The target is a cyanovirin-N domain protein from Herpetosiphon.

Target sequence: MSVQEQAKEYVPAGSYQRTSQNINVTLTALCQKNDGSWVQSPPLSYSANQAGSITDLANMDGVLTLFTDNPANHNVSDNLGPFVPAGSYQRTSQQVSVTLNAVCQKIDGQWVPSQPLNYTAEQAANAKDIANRDGNLRLE

Starting binder, a 78-residue minibinder: MSAAARRWVRLTSEYNALTLRTQAEGYADFPEMRREAIAILREMRELARELGLPDAERFYEELIRWYSDPENASRRLR

Modelled complex:
């Protein structure tokens, strides 16, 4: 089993993966704290390589937190579709937003850092793919 | 990869490593983490300007603003 198979849930899906390297995900959300109040979390950022070890992304008292331990302790959620990172955070967080960047291969074969692709969970729910279009990431 | 792309990869890796280290420490010294994050993000913003990537420049500027916000600066993350 490859690291990328284990990381599927935490790296946004899409055809871009075939022509992109150094994929980086930044996750933000409005997270509910233990006392019931809501705060904007610090942005959580990780690479596709790091994602291979992730067992959950959780809201820990208003802070999006990356876990690499036993997933049975976190009751992981994946209700927002293949373009939003999975994790228990989804149950206690709103206004989920994803920013995706990578080093993408252009049509001429050159590898260039992409502009970030930013989308909400709502936009992701209506999408069919994330594609690399000549070095530009597109939610389609 | 070009030299610019290699620099981009290195800075992104440094930022991700910082956030993982800070998480592993239970966010005990978030003010220090915030200063380090802003420094890396400023370098990434400058690289985005040099590469002509205005959406990337704006993204890093927004992250810098988040870390610089007095409301977030006084927050304890535990």
């Amino acid at each position: 089993m490859s690291v990328q198979e284990q990381a599927k849930e935490y790296v946004p899906a899409g055809s871009y993966q075939r022509t992109s390297q150094n994929i980086n995900v930044t996750l933000t959300a409005l997270c509910q704290k233990n006392d019931g109040s809501w705060v904007q979390s610090p942005p959580l950022s990780y690479s596709a390589n790091q994602a291979g070890s992730i067992t959950d992304l959780a809201n820990m008292d208003g802070v999006l937190t990356l876990f690499t331990d036993n997933p049975a302790n976190h009751n992981v959620s994946d209700n927002l579709g293949p373009f939003v990172p999975a994790g228990s955070y989804q149950r206690t967080s709103q206004q989920v937003s994803v920013t995706l960047n990578a080093v993408c291969q252009k049509i001429d074969g050159q590898w260039v850092p992409s502009q970030p692709l930013n989308y909400t969970a709502e936009q992701a729910a209506n999408a069919k793919d994330i594609a690399n279009r000549d070095g530009n990431l597109r939610l389609e | 990869m070009s030299a610019a792309a290699r620099r981009w990869v290195r800075l992104t890796s440094e930022y991700n490593a910082l956030t993982l280290r800070t998480q592993a420490e239970g966010y005990a010294d978030f003010p220090e983490m915030r200063r380090e994050a802003i420094a890396i993000l400023r370098e990434m913003r400058e690289l985005a300007r040099e590469l002509g990537l205005p959406d990337a420049e704006r993204f890093y500027e927004e992250l810098i603003r988040w870390y610089s916000d007095p409301e977030n600066a006084s927050r304890r993350l535990r």

Every structure and binding outcome here is a computed prediction, with no measured affinity behind it.

## Mutant 1: T12S

If T12S were made, binding would probably be about the same. T12, in the binder's first helix, rests against the target's N24. Serine keeps the hydroxyl but drops the methyl group, and finds no consistent partner, while binder L20 picks up target L66. The N24 contact seems dispensable, and the starting design remains the incumbent, the best design so far.

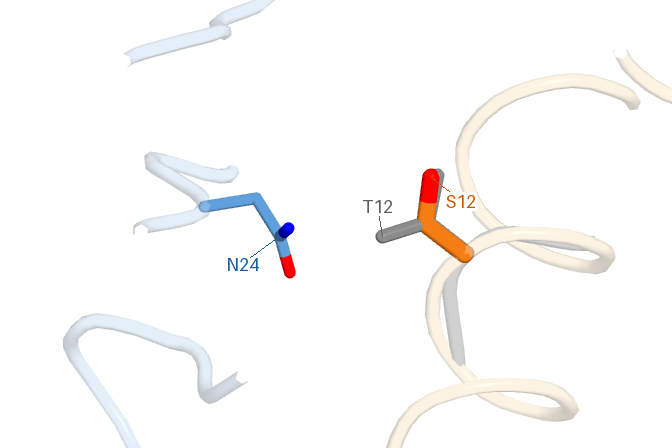
T12S beside target N24, with the old side chain in gray, the new one in orange and target residues in blue. Here and below, any dashes link polar atoms that lie close in one sampled model; the text counts only contacts that most of the models share.

## Mutant 2: F59Y

Once F59Y is in the sequence, predicted affinity is essentially unchanged. F59, in the binder's third helix, lies against target T26, T99 and P116. Tyrosine keeps the ring on T99 and P116 and hydrogen bonds to T26, and binder L20 again reaches target L66. The new bond may only repay the cost of taking a hydroxyl out of water. F59 stays.

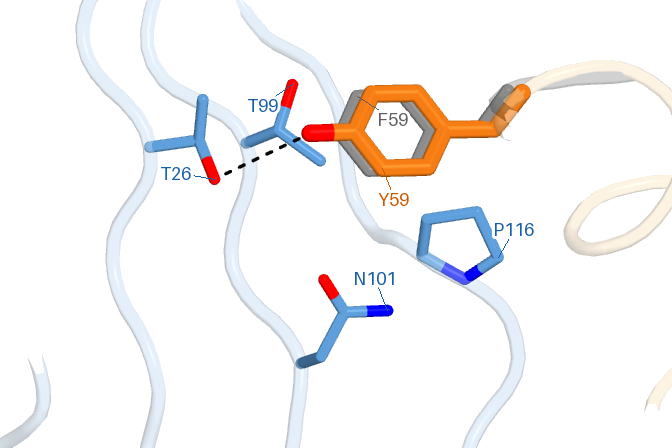
F59Y with target T26, T99, N101 and P116.

## Mutant 3: D55W

With D55W in place, the target is predicted to be engaged far worse than by the incumbent. D55, near the start of the binder's third helix, touches target Q115 and P116 and hydrogen bonds to Q115 through its backbone. The mutant yields no reliable complex, so there are no new contacts to read. Tryptophan may be too bulky for such a close approach, or the helix may miss aspartate, which often stabilizes a first turn. The substitution is dropped.

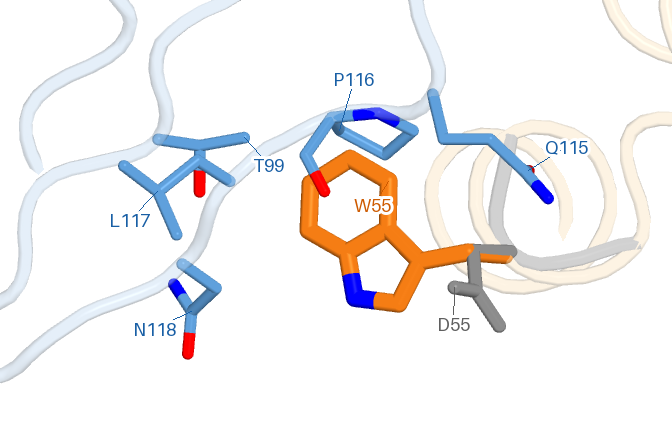
D55W laid onto the earlier design's pose, with target T99, Q115, P116, L117 and N118.

## Mutant 4: A56S

Flag on A56S: a large predicted affinity loss. Binder A56 also makes a backbone hydrogen bond to target Q115, and it sits against P116. Serine adds just one oxygen, yet the mutant cannot be placed on the target with any certainty. A plausible reading is that this spot is too snug for anything beyond a methyl group, and offers a hydroxyl no compensation. A56 stays.

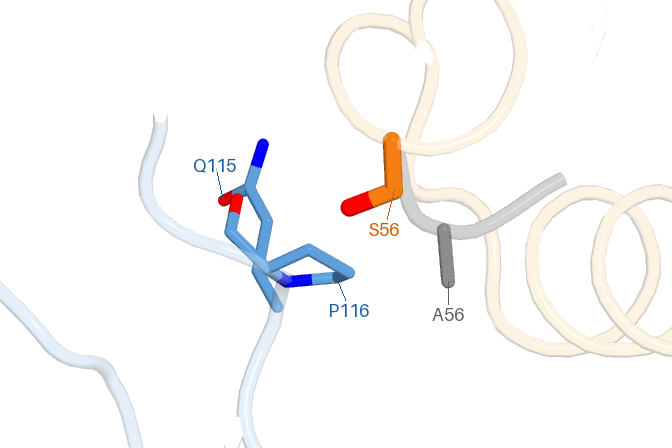
A56S with target Q115 and P116.

## Mutant 5: A56F

With A56F, the binder is predicted to bind far less tightly. Again no trustworthy binding mode emerges to replace alanine's fit against target Q115 and P116. Phenylalanine is nonpolar, so polarity alone cannot explain both results at this position. Lack of room could, since a ring would likely push the binder's backbone away from Q115. The incumbent stands.

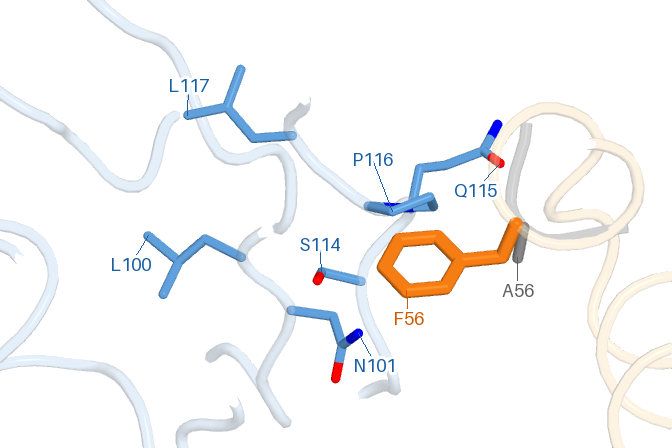
A56F laid onto the earlier design's pose, with target L100, N101, S114, Q115, P116 and L117.

## Mutant 6: L63R

If L63R were made, binding would probably be compromised. L63, further along the binder's third helix, covers target P43, whereas arginine only grazes T28, P43 and T99. Binder L53, D55 and F59 also lose their contacts with target P113, P116 and T26, respectively, although binder A5 gains V103 and L20 gains L66. A flexible, charged side chain is probably a poor cover for a proline ring, and the helix seems to settle less well. L63 stays.

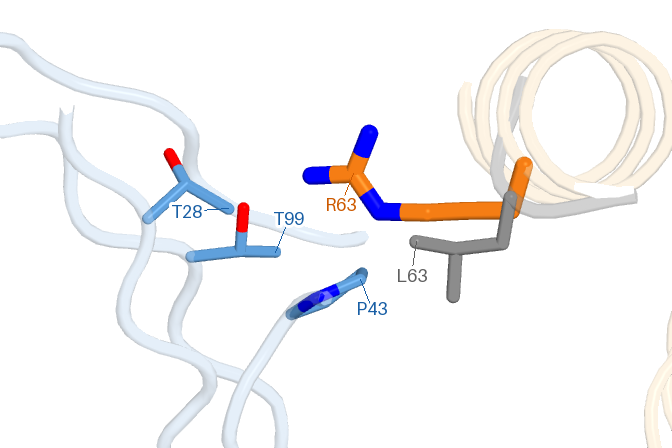
L63R with target T28, P43 and T99.

## Mutant 7: Y27V

Once Y27V is in the sequence, affinity is expected to be about the same. Y27, in the loop after the binder's first helix, leans on target V63, and the shorter valine makes no lasting contact. The ring seems to contribute little in this design. Binder L20 meets target L66 once more, which by now looks unrelated to any particular substitution. The incumbent is unchanged.

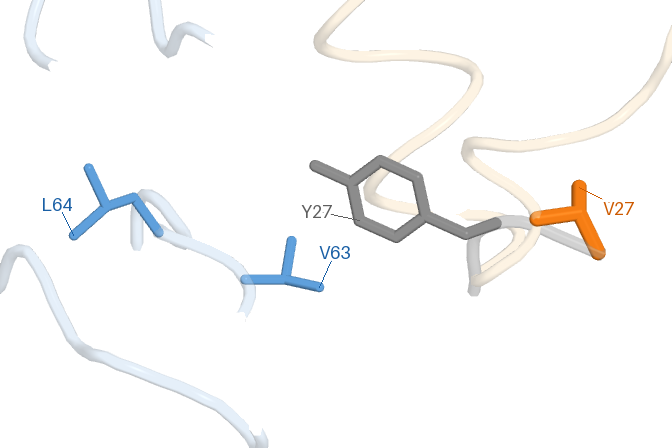
Y27V with target V63 and L64.

## Mutant 8: N16V

With N16V in place, the target is predicted to be engaged better than by the incumbent. N16, midway along the binder's first helix, hydrogen bonds to target N24, S45 and Q50 and lies against S45 and Y46. Valine gives up those bonds but stays against S45 and Y46. Elsewhere, binder L20 gains target Q50 and binder W66 loses S41.

Hydrogen bonds at an interface largely replace bonds to water, so their net value can be small. A compact nonpolar group is cheaper to bury, which may explain the gain. This mutant becomes the incumbent.

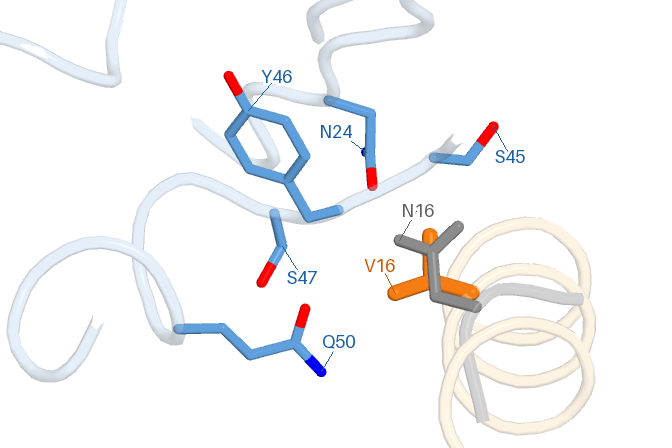
N16V with target N24, S45, Y46, S47 and Q50.

## Mutant 9: S13D

Flag on S13D: possible affinity loss, with the mutant predicted to trail the incumbent. Position 13 in the binder's first helix only brushes target N22, whether it holds serine or aspartate, so the contacts do not explain the result. The added charge or aspartate's poor fit in mid-helix might be responsible. S13 stays.

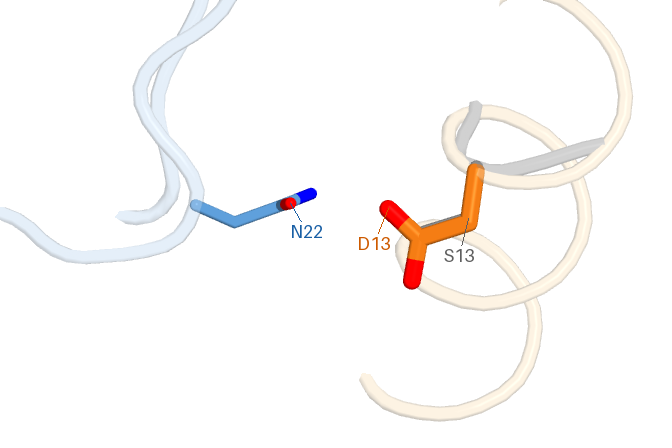
S13D with target N22.

## Mutant 10: L77W

With L77W, the binder appears in the prediction to bind more tightly. L77, in the binder's C-terminal tail, touches target P42 and V63, and tryptophan keeps the same partners. Its broad ring probably covers this nonpolar patch more fully, and aromatic rings pair well with proline. The neighbors adjust too: binder Y27 now reaches target P42, and binder R75 trades a hydrogen bond to the backbone of target Q40 for contact with V39. The new incumbent carries N16V and L77W.

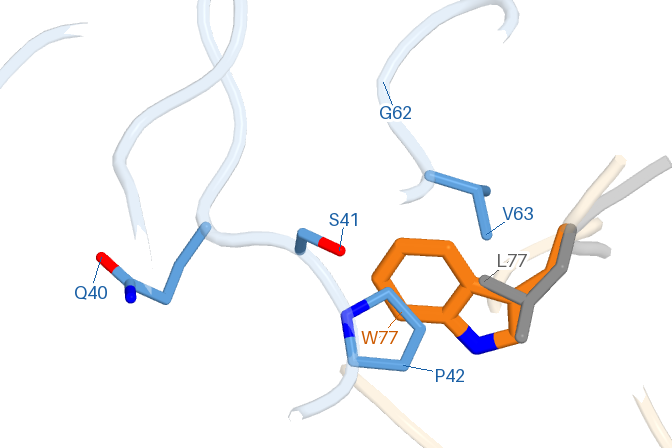
L77W with target Q40, S41, P42, G62 and V63.

## Mutant 11: F59W

If F59W were made, binding would probably suffer. Tryptophan touches the same target residues as phenylalanine, T26, T99 and P116, but over on the first helix, binder Y15 loses target S45. Since tyrosine was tolerated here, the site may suit a single ring, with the larger indole nudging the binder out of position. F59 is retained.

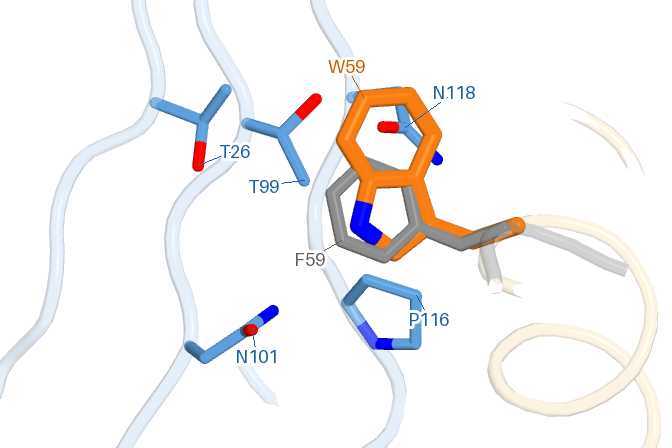
F59W with target T26, T99, N101, P116 and N118.

## Mutant 12: A56Q

Once A56Q is in the sequence, predicted affinity is far lower. Where the binder's alanine nestles against target Q115 and P116, glutamine leaves the complex without a dependable structure. Small polar, large aromatic and long flexible replacements have now given the same result. All are bigger than alanine, so crowding is the simplest inference. The incumbent keeps A56.

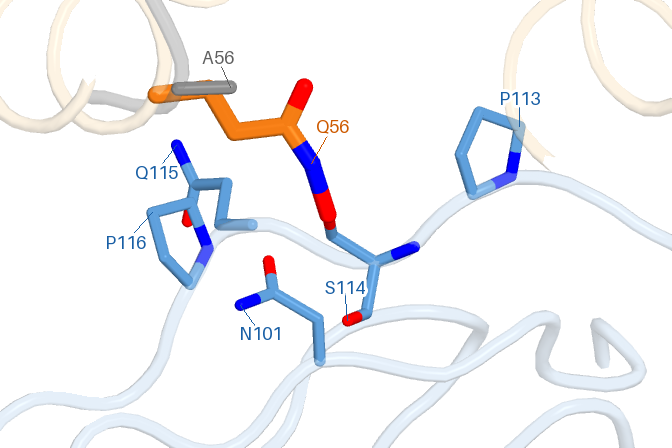
A56Q with target N101, P113, S114, Q115 and P116.

## Mutant 13: T19V

With T19V in place, the modelled binder engages the target better than the incumbent does. T19, a helical turn beyond binder V16, hydrogen bonds to the backbone of target S45. Valine has nearly the same shape, with a methyl in place of the hydroxyl, and settles against target L44 instead. As at position 16, nonpolar contact along this strand seems worth more than the hydrogen bonding it replaces. T19V joins N16V and L77W in the incumbent.

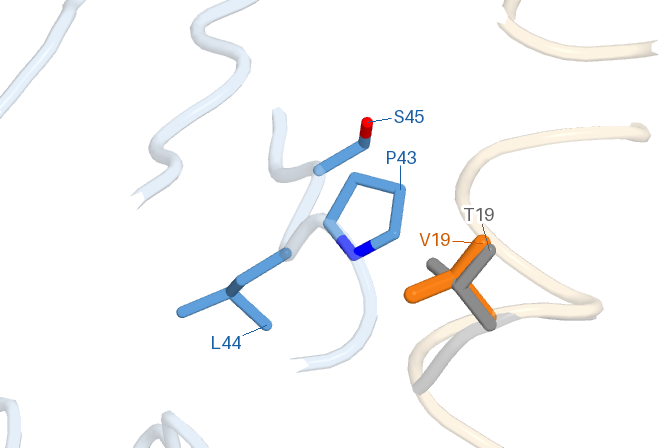
T19V with target P43, L44 and S45.

## Mutant 14: Y15N

Flag on Y15N: affinity is predicted to drop. Y15, in the binder's first helix, lies against target S45, which asparagine hardly reaches. Binder W66 regains target S41, evidently without making up the difference. The broad ring probably supplies coverage that a short amide cannot, and may also support the binder's own fold. Y15 stays.

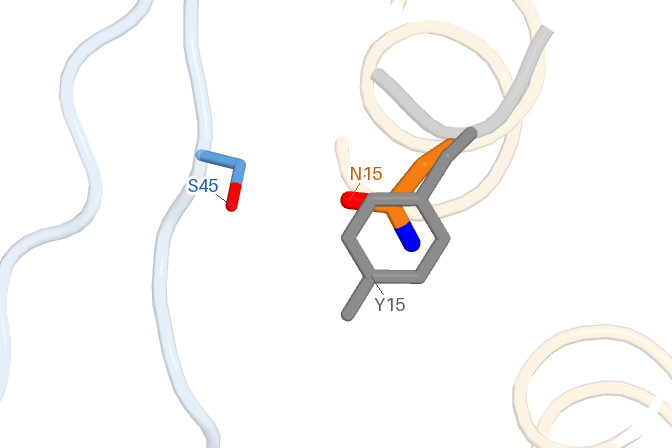
Y15N with target S45.

## Mutant 15: L53H

With L53H, the binder appears to bind much less tightly in the model. L53, in the loop before the binder's third helix, touches target P113 and Q115. Histidine stays on Q115 and hydrogen bonds to it, but leaves P113. Binder D55 loses its hold on Q115, backbone bond included, and binder T12 loses a hydrogen bond to target N22. Binder W8 meanwhile gains target N101, A102 and V103.

These scattered changes suggest that the binder shifts, and that leucine helps seat the backbone next to Q115. The substitution is dropped.

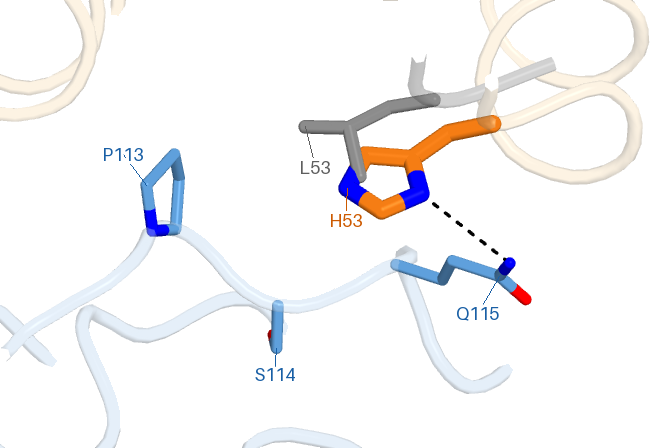
L53H with target P113, S114 and Q115.

## Mutant 16: Y27D

If Y27D were made, binding would probably be weakened. In the incumbent, Y27 shares target P42 and V63 with binder W77, while aspartate holds no stable contact. Binder V19, Q23 and W77 lose target L44, L66 and P42, respectively. At the opposite end, binder M1 gains target W111 and binder L51 gains P113, as though the binder tilts.

Valine also lost contact here without a predicted penalty, so a charge beside the nonpolar patch may be the problem. However, valine was tried before L77W, and the ring may matter more now. Y27 stays.

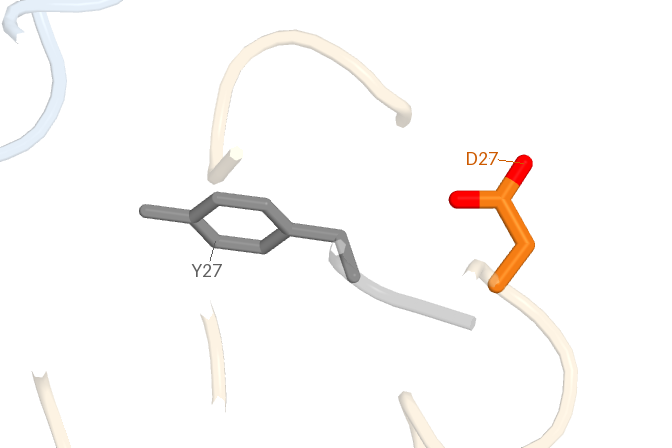
Y27D with the old binder laid onto the new pose, where no target residue is close enough to be drawn.

## Mutant 17: M1L

Once M1L is in the sequence, computed affinity is about the same. The binder's N-terminal methionine skims target Q21, V103 and W111, and leucine makes firmer contact with W111. Chain ends tend to be mobile, which may be why this brings no clear benefit. The substitution is not carried forward.

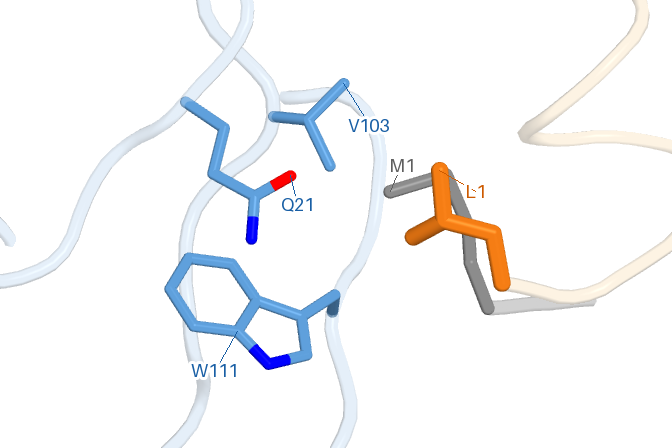
M1L with target Q21, V103 and W111.

## Mutant 18: P54A

With P54A in place, the target is predicted to be engaged about as well as by the incumbent. Position 54 opens the binder's third helix and has only glancing contact with target Q115, as either proline or alanine. Despite its sensitive neighbors, it seems not to need proline's rigidity. The incumbent stands.

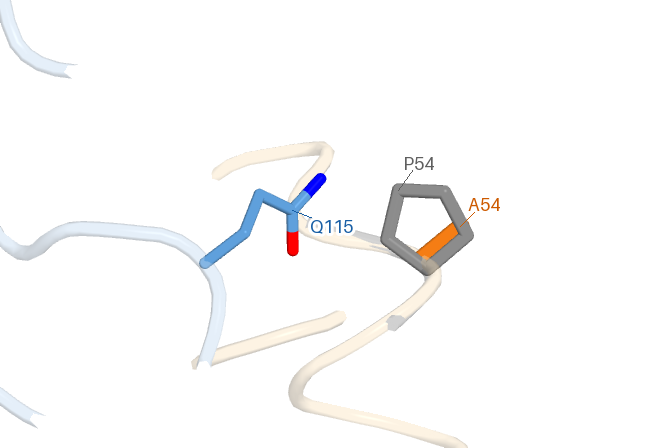
P54A with target Q115.

## The overall best

The best design carries N16V, T19V and L77W. It is predicted to bind far better than the starting design, and its interface is modelled with confidence.

Final sequence: MSAAARRWVRLTSEYVALVLRTQAEGYADFPEMRREAIAILREMRELARELGLPDAERFYEELIRWYSDPENASRRWR

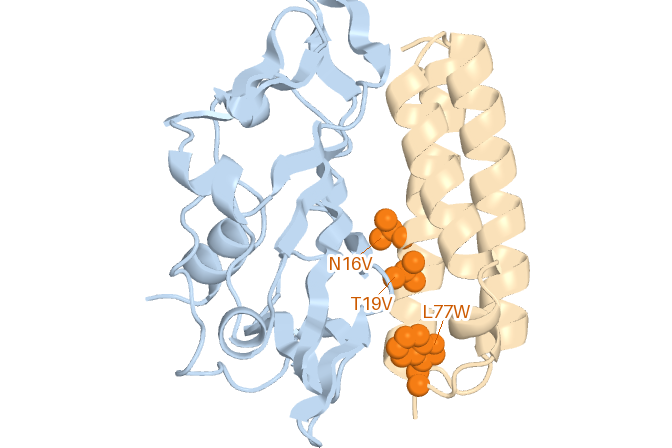
The whole final complex, with the target in pale blue, the binder in pale orange and the side chains that differ from the start as orange spheres.

## What this target wants

The predictions favor compact nonpolar side chains along target L44, S45 and Y46. Valine suits binder positions 16 and 19, even at the cost of hydrogen bonds, and the neighboring tyrosine at 15 is worth keeping.

Around target P42, P43 and V63, they favor broad nonpolar cover: tryptophan at binder 77, leucine at 63 and tyrosine at 27. Charged replacements at 27 and 63 fare worse. Binder W66 on target P42 and P43, and binder Q23 bonded to the backbone of target L66, also contribute contacts, though neither was varied.

The least forgiving region is the target loop from P113 to P116. Here the predictions favor leucine at binder 53, aspartate at 55 and alanine at 56, preserving the backbone hydrogen bonds to target Q115. Next door, binder 59 does best with phenylalanine or tyrosine. Avoid anything larger than alanine at 56, tryptophan at 55 or 59, histidine at 53 and, on the first helix, aspartate at 13. Binder positions 1, 12 and 54 tolerate the modest changes tried, with no predicted gain.